Designing a minibinder for an NLI interacting factor-like phosphatase

The target is an NLI interacting factor-like phosphatase from Chitinophagaceae, possibly one domain of a longer protein.

Target sequence: MLVFLDIDGVMVPVKSHRAPDLLQDGFPVFSTQATQVLNKLVNEQDVTIMLTTSHKANYSLPEWVNIFKARGIQVTNIQSLPENIHHLTRKEEITNWFNLHNISEDFVIIDDCKSLNDLVPYLKNHLVLTSAMVGLTMYHLPEIINIINSSEKLLQ

The site is mostly loops. It includes the target's acidic D6, D8 and D112, a long stretch from V14 to P28, S54 to Y59, and N84 to E93, which runs into a helix. The binder has 71 residues and meets the site mainly through its first helix.

Starting binder: SFEDLSPEQQKGYLRYLKGFRAKLIKNAVYEIDQGNDPLATIAKYARLARERFGPYSVAFERAYEKYLRRR

Predicted starting complex, target first:
Amino acid sequence: MLVFLDIDGVMVPVKSHRAPDLLQDGFPVFSTQATQVLNKLVNEQDVTIMLTTSHKANYSLPEWVNIFKARGIQVTNIQSLPENIHHLTRKEEITNWFNLHNISEDFVIIDDCKSLNDLVPYLKNHLVLTSAMVGLTMYHLPEIINIINSSEKLLQ
Amino acid sequence: SFEDLSPEQQKGYLRYLKGFRAKLIKNAVYEIDQGNDPLATIAKYARLARERFGPYSVAFERAYEKYLRRR
């Protein structure tokens, strides 16, 4: 299963009037609920994280593994979208990736970017859109499960 | 505050702020393209950046506002 994963507004709530809490590495903590949701997916499926975040090219893949591990998420397979050197919208980045890749795997897109409301139906049907101020919560988990079940692939 | 962070935390947080700035710019561009008022949109994201970056906000906000005005 591919998880197209944003960080800000998903794993890290973007609250006004408040700087985020940090770990020793200087990267923000992940929300407890976002961590619980992602760990539930990782424990129930063979998950590959596909980073979509604007941070994706600022850290190497081993650095990303360490960022996740320090926040209680052990994922063996992390990848990222290409660096966004042409300043594309999130919709364009994801659409371009799917135009260049044929996948047979189930996938979900977890993001807060409102441009994703304009995705083509094939991709939009796999979208879990978060509120940036709250991020990923246990209330999103039924939406993720429904996407997986609609692809007719069930965890065992 | 930033001054209370360890040197490692300071370095890591400044590295994080590069990617956060990029996200704020993209969000503001999208909202303006959807027909939202450019000045109100710039002010909203400038306030958010000011609240999250503290003493580093002025240079960040100036670069951000300059980018949005060119749209």
């Amino acid at each position: 299963m591919l998880v197209f994963l944003d960080i800000d507004g998903v794993m890290v709530p973007v609250k006004s009037h408040r700087a985020p809490d940090l770990l020793q590495d200087g990267f923000p903590v992940f929300s407890t609920q976002a961590t619980q949701v992602l760990n539930k997916l990782v424990n129930e499926q063979d998950v590959t994280i596909m980073l979509t975040t604007s941070h994706k090219a600022n850290y190497s893949l081993p650095e990303w593994v360490n960022i996740f591990k320090a926040r209680g998420i052990q994922v063996t397979n992390i990848q990222s979208l290409p660096e966004n050197i042409h300043h594309l919208t999130r919709k364009e980045e994801i659409t371009n990736w799917f135009n260049l890749h044929n996948i047979s795997e189930d996938f979900v897109i977890i993001d807060d970017c409102k441009s994703l409301n304009d995705l083509v139906p094939y991709l939009k049907n796999h979208l879990v859109l978060t509120s940036a101020m709250v991020g990923l919560t246990m209330y999103h988990l039924p939406e993720i499960i429904n996407i997986i079940n609609s692809s007719e692939k069930l965890l065992q | 505050s930033f001054e209370d962070l360890s040197p490692e935390q300071q370095k890591g947080y400044l590295r994080y702020l590069k990617g956060f700035r990029a996200k704020l710019i993209k969000n503001a561009v999208y909202e303006i393209d959807q027909g939202n008022d450019p000045l109100a949109t710039i002010a909203k994201y400038a306030r958010l950046a000011r609240e999250r970056f503290g003493p580093y906000s002025v240079a960040f906000e100036r670069a951000y506002e300059k980018y949005l005005r060119r749209r």

Structures and outcomes alike are computer predictions, not measurements. Each mutant is built on the running best and compared with it.

What does E8N+K23Q+K26E+Y30K do to the starting binder? It is predicted to destabilize the complex. Binder K23 forms salt bridges with target D6 and D112, whereas neutral Q23 only rests against target S54. E26 puts a negative charge near target E93, and K30 trades the tyrosine's packing on target K114 and S115 for C113. Binder N8 gains a backbone hydrogen bond from target Q24, but the unfavorable charge changes probably outweigh it.

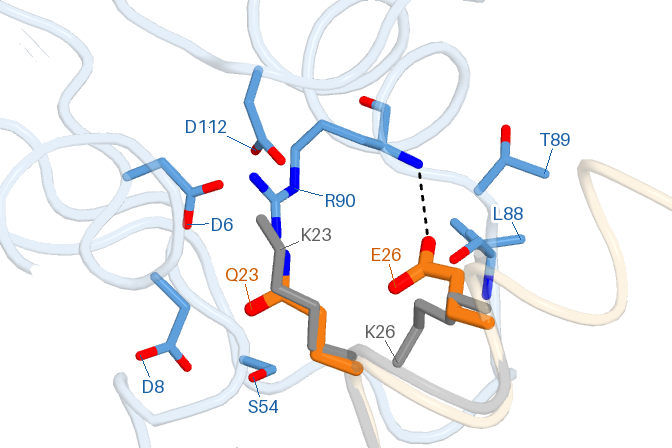
K23Q and K26E near target D6, D8, R90 and D112, with old side chains gray, new ones orange and target residues blue. Each close-up shows one of several predicted models, with close polar atoms joined by dashes; the description keeps to bonds found in a majority of the models.

How does K26Q+R52L fare? It comes out ahead in the prediction and becomes the running best. Binder K26 only grazes the target, but Q26 hydrogen-bonds to target R90, E93 and the L88 backbone. An amide both donates and accepts hydrogen bonds, which suits a spot holding both charges. L52 gives up the arginine's packing on target P20, while binder Y30 and Y67 gain hydrogen bonds to target D118 and H87. Q26 is the likelier contributor, though it is not tested alone.

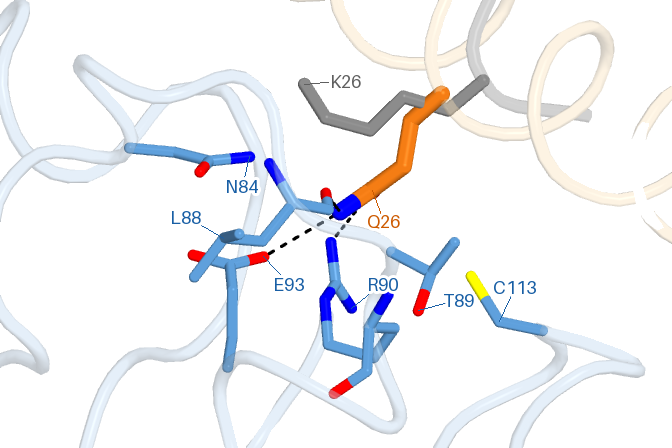
K26Q beside target L88, T89, R90 and E93.

What about Y16L+L52Q+R71L? This mutant is predicted to bind worse. Binder L16 still packs on target F27, P28 and H55, but loses the tyrosine's hydrogen bond and packing with target D8. L71 drops the arginine's salt bridge to target E92. A new backbone hydrogen bond between binder Q52 and target A19 apparently cannot make up for these losses.

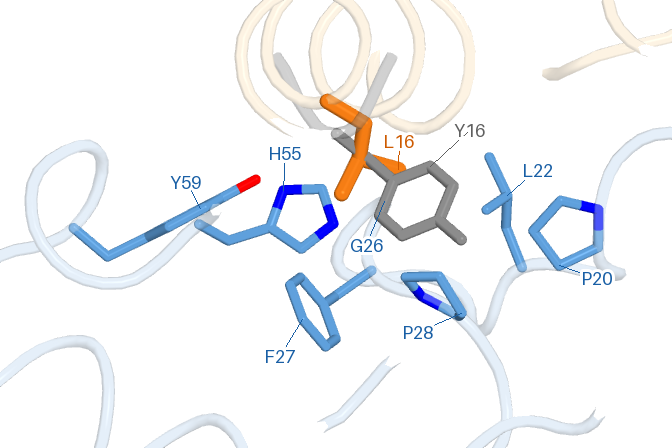
Y16L among target F27, P28, H55 and Y59.

How does the complex respond to G19N+F20D+Q26E+Q34M? It is predicted to be greatly destabilized, and the binder shifts position. Binder D20 loses the phenylalanine's packing on target D8 and V14 and brings a negative charge toward an acidic region. E26 loses the glutamine's hydrogen bonds, and binder K23 parts from target D6. N19 still bonds to target S54, and M34 makes no lasting contact. Positions 20 and 26 are plausible causes, though the shift blurs the picture.

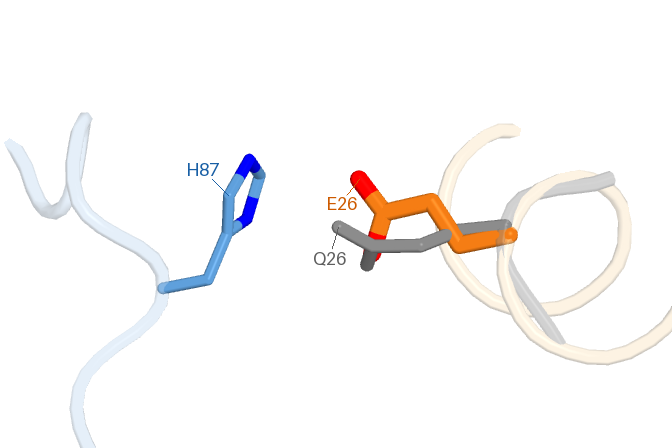
Q26E near target H87, with the old binder laid onto the new pose.

Where does E8R+Q26A+D33L land? It comes out behind in the prediction. Binder R8 packs on target Q24 just as the glutamate does, and position 33 has little contact either way. The clearest difference is A26, too short and nonpolar to bond with target L88, R90 or E93. The salt bridge from binder R71 to target E92 also disappears.

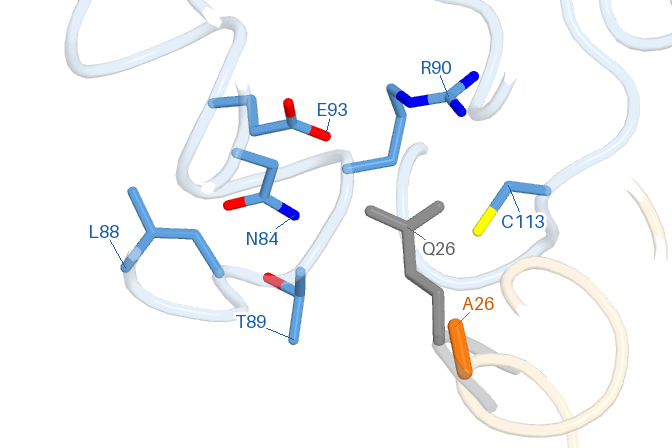
Q26A facing target L88, R90 and E93.

What is the effect of Y13L+E65R? Predicted binding is about the same, so the running best stays. Binder L13 keeps both the packing on target L22 and the backbone hydrogen bond to target G26, suggesting that the aromatic ring is dispensable. Position 65 does not engage the target, and elsewhere small packing gains accompany lost polar contacts.

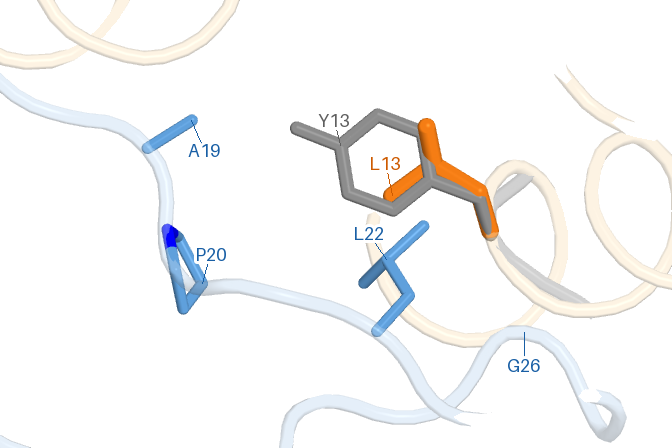
Y13L beside target L22 and G26.

And Y13L+A28F? The pair is predicted to bind worse. Binder L13 again keeps its contacts, and position 28 has no steady contact as either residue. Farther away, binder Y30, Y67 and R71 lose polar links to target D118, H87 and E92, while some packing is gained. An indirect effect of the bulky F28 is possible, but the contacts at the changed positions do not explain the result.

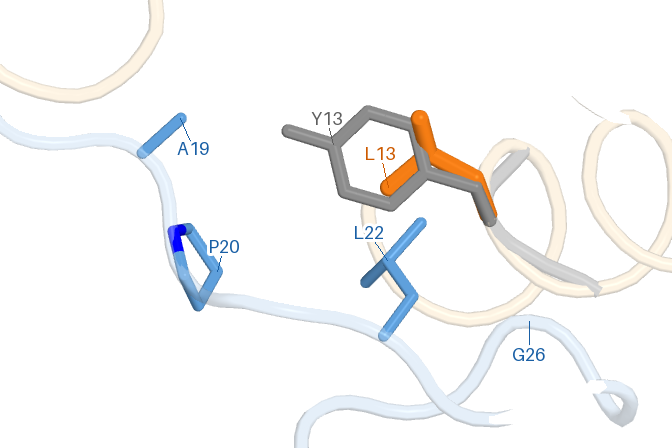
Y13L with target A19, P20, L22 and G26.

What happens with E8Q+Q26R+L52Q? The prediction puts it behind the running best. Binder R26 packs on target L88 and T89, but loses the glutamine's hydrogen bonds and places a positive charge near target R90. Q8 keeps its packing on target Q24, and Q52 gains a bond to the target K15 backbone. With R90 and E93 so close together, either charge at binder position 26 may meet a repelling neighbor.

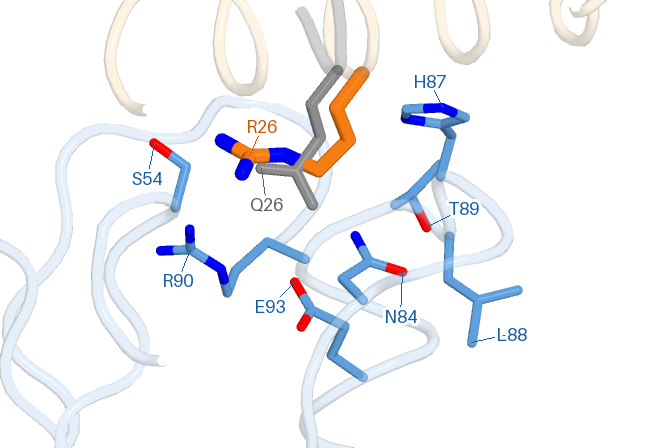
Q26R near target L88, T89, R90 and E93.

How does Q9Y+K23W compare? It is predicted to destabilize the complex. Binder W23 packs on target D8, V14 and A132 and hydrogen-bonds to D112, but cannot form the lysine's salt bridges. Y9 spreads across target L22, L23 and Q24 while losing the glutamine's bond to the L23 backbone. Extra packing seems a poor exchange for these polar contacts.

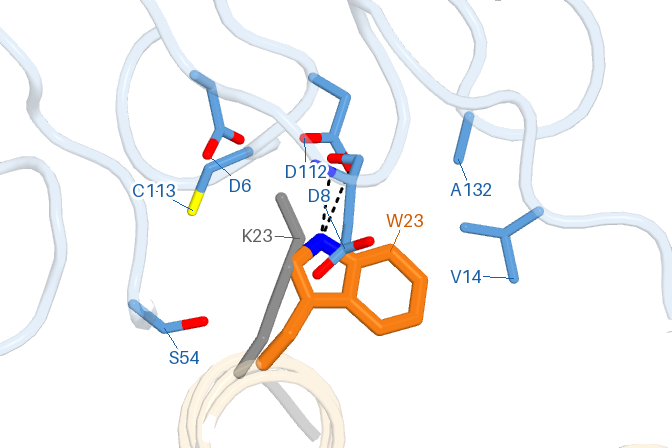
K23W among target D6, D8, V14, D112 and A132.

What comes of E8Q+Q9H+Y16I+Q26Y? It falls far behind in the prediction. The binder has no reliable modelled placement, so the new contacts cannot be read. The changes replace binder Q9, Y16 and Q26, which hydrogen-bond to target L23, D8 and the L88 to E93 patch respectively. Disturbing them together may leave too little to position the first helix.

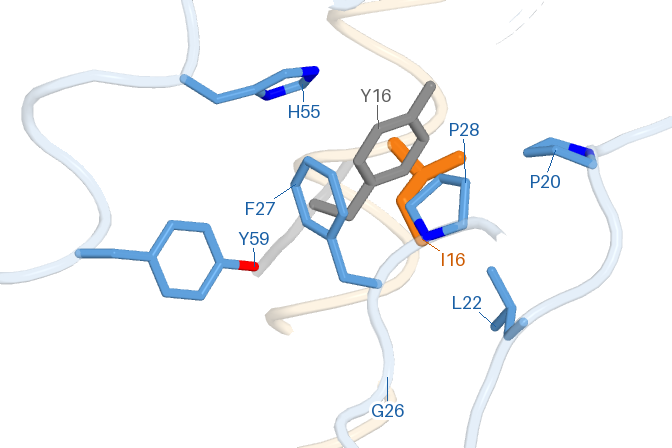
Y16I with target F27, P28, H55 and Y59.

What does the prediction make of Y13L+N27L+Y64F+Y67A? It is predicted to stabilize the complex and becomes the running best. Binder L13 keeps its contacts, L27 brushes target C113 as the asparagine does, and F64 stays off the target. A67 still packs on target H87 but loses a hydrogen bond. Elsewhere, binder E8 and Q9 gain packing on target D25 and G26, and the K23 backbone bonds to target S54. The helix may sit better, but no single change can be credited.

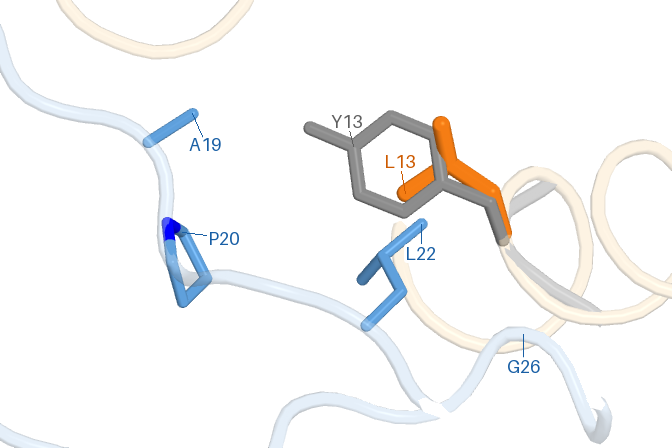
Y13L next to target P20, L22 and G26.

What follows from K18I+Y30M+A67V+R70L? Predicted binding is worse. Binder Y30 packs on target T89, K114 and S115 and hydrogen-bonds to D118, whereas M30, with neither ring nor hydroxyl, keeps only S115. L70 loses a backbone hydrogen bond to target H86, and contacts at binder positions 18 and 67 hardly change. The losses at 30 and 70 are the likely costs.

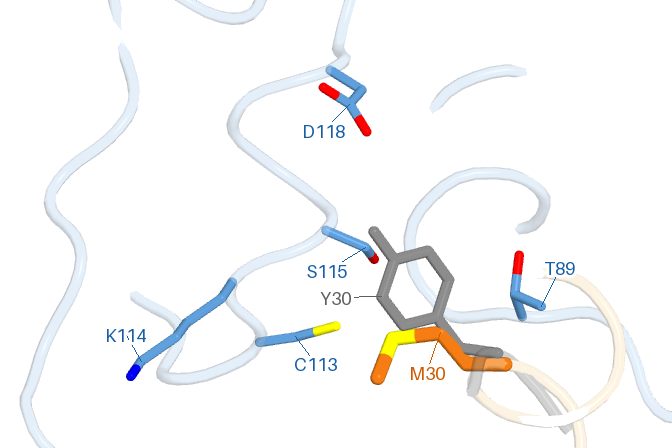
Y30M near target T89, K114, S115 and D118.

How does L17I+A28F+L39E do? It comes out ahead in the prediction, and all three changes carry forward. None of these positions contacts the target steadily, before or after. Binder Y16 gains packing on target P20 and binder I25 on target H87, while a few other contacts fade. The contacts offer no clear explanation, though the binder's own packing may be involved. A28F also appears in an earlier mutant that falls behind, so it is not reliably helpful.

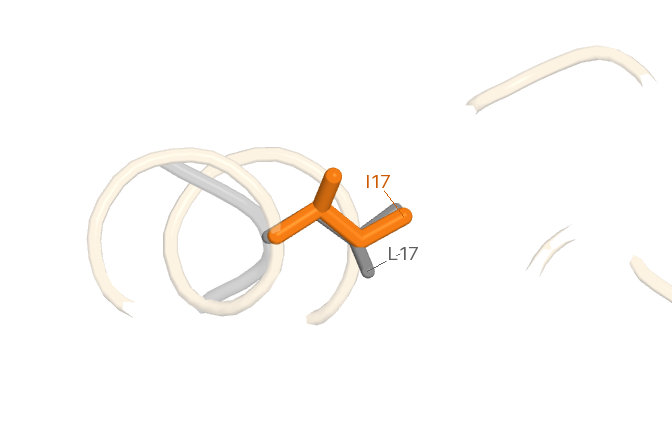
L17I, with no target residue close enough to be drawn.

What is the result of F20I+Y30T+L52V? It is predicted to bind worse. Binder I20 touches target H55 in place of D8 and V14, T30 loses the hydrogen bond to target D118 and most of its packing, and V52 no longer reaches target R18. Binder Y16 and K23 also lose contacts with target D8. All three new side chains are smaller and branch near the backbone, which probably costs reach and may strain the helices.

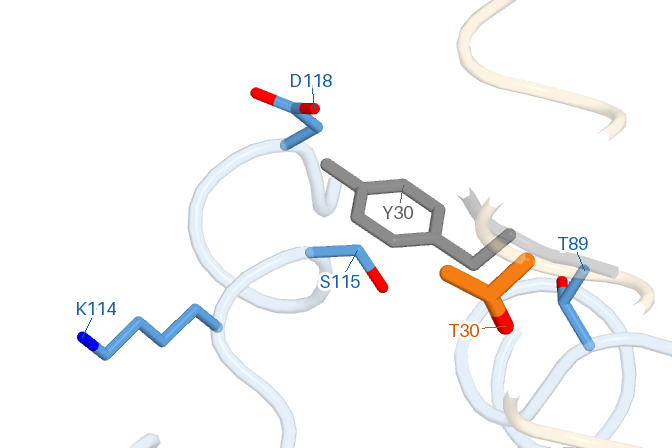
Y30T facing target T89, K114, S115 and D118.

Where does L5D+E8L+Y16H stand? It is predicted to destabilize the complex severely. Binder D5 loses the leucine's packing on target L22, L8 only skims target Q24, and Q9 loses its contacts with that same loop. Binder H16 keeps target P28 and H55 but loses D8, P20 and F27, so a smaller aromatic ring appears not to span the tyrosine's space.

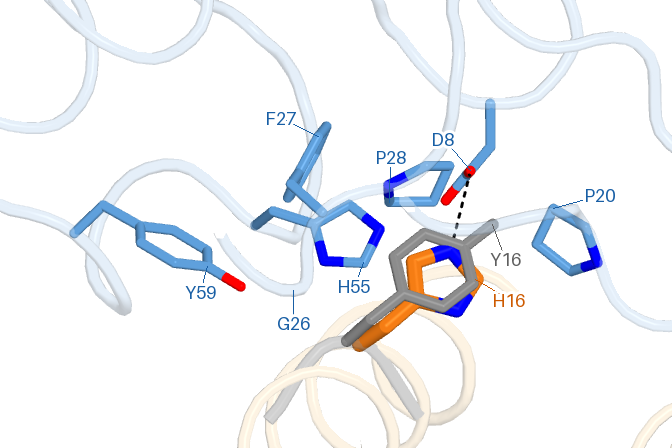
Y16H among target D8, P20, F27, P28 and H55.

What does L13H+R15S+Y16K+R70L give? It is predicted to bind far worse, with no dependable placement from which to read contacts. Binder S15 is uncharged and cannot replace the arginine's salt bridge to target E63. K16 puts a flexible, charged chain where the tyrosine ring packs on target P20, F27 and P28, and H13 makes the contact with target L22 more polar. Any of these could contribute.

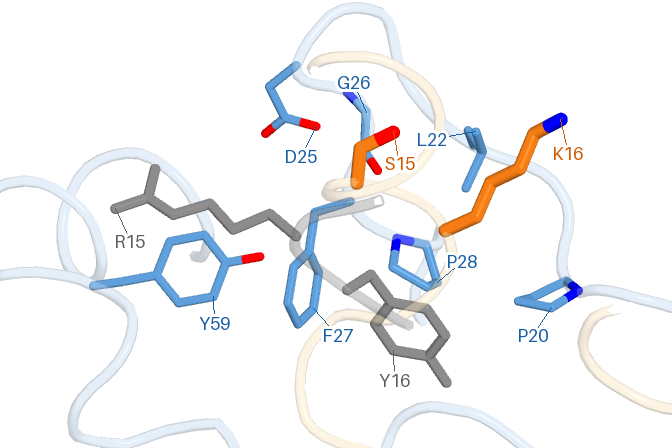
Y16K and R15S near target P20, F27, P28 and Y59, with the mutant laid onto the earlier design's pose.

The overall best design carries Y13L+L17I+K26Q+N27L+A28F+L39E+R52L+Y64F+Y67A. It is predicted to bind far better than the starting binder, with a confidently modelled interface.

Final binder: SFEDLSPEQQKGLLRYIKGFRAKLIQLFVYEIDQGNDPEATIAKYARLARELFGPYSVAFERAFEKALRRR

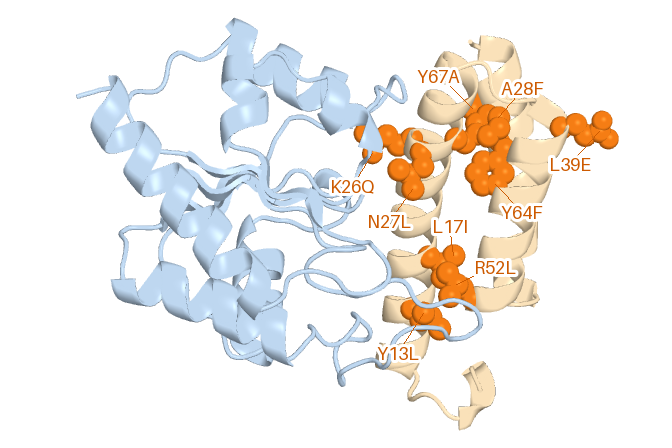
The whole final complex, with the target pale blue, the binder pale orange and side chains that differ from the start as orange spheres.

The predictions favor a binder whose first helix matches each part of the site, although every mutant combines changes and individual roles are inferred. At the center, they favor tyrosine at binder position 16 to pack among target P20, F27, P28 and H55 and bond to D8, phenylalanine at 20 against target D8 and V14, and lysine at 23 to pair with target D6 and D112. Farther along, they favor neutral glutamine at 26 between target R90 and E93, and tyrosine at 30 reaching target D118.

In support, binder L5 and either leucine or tyrosine at 13 cover target L22, binder Q9 bonds to the target L23 backbone, and binder R15 and R71 pair with target E63 and E92. The predictions disfavor shrinking the aromatic side chains at 16, 20 and 30, removing the charge at 23, placing a charge or a tiny side chain at 26, and putting an acid at 5 or 20.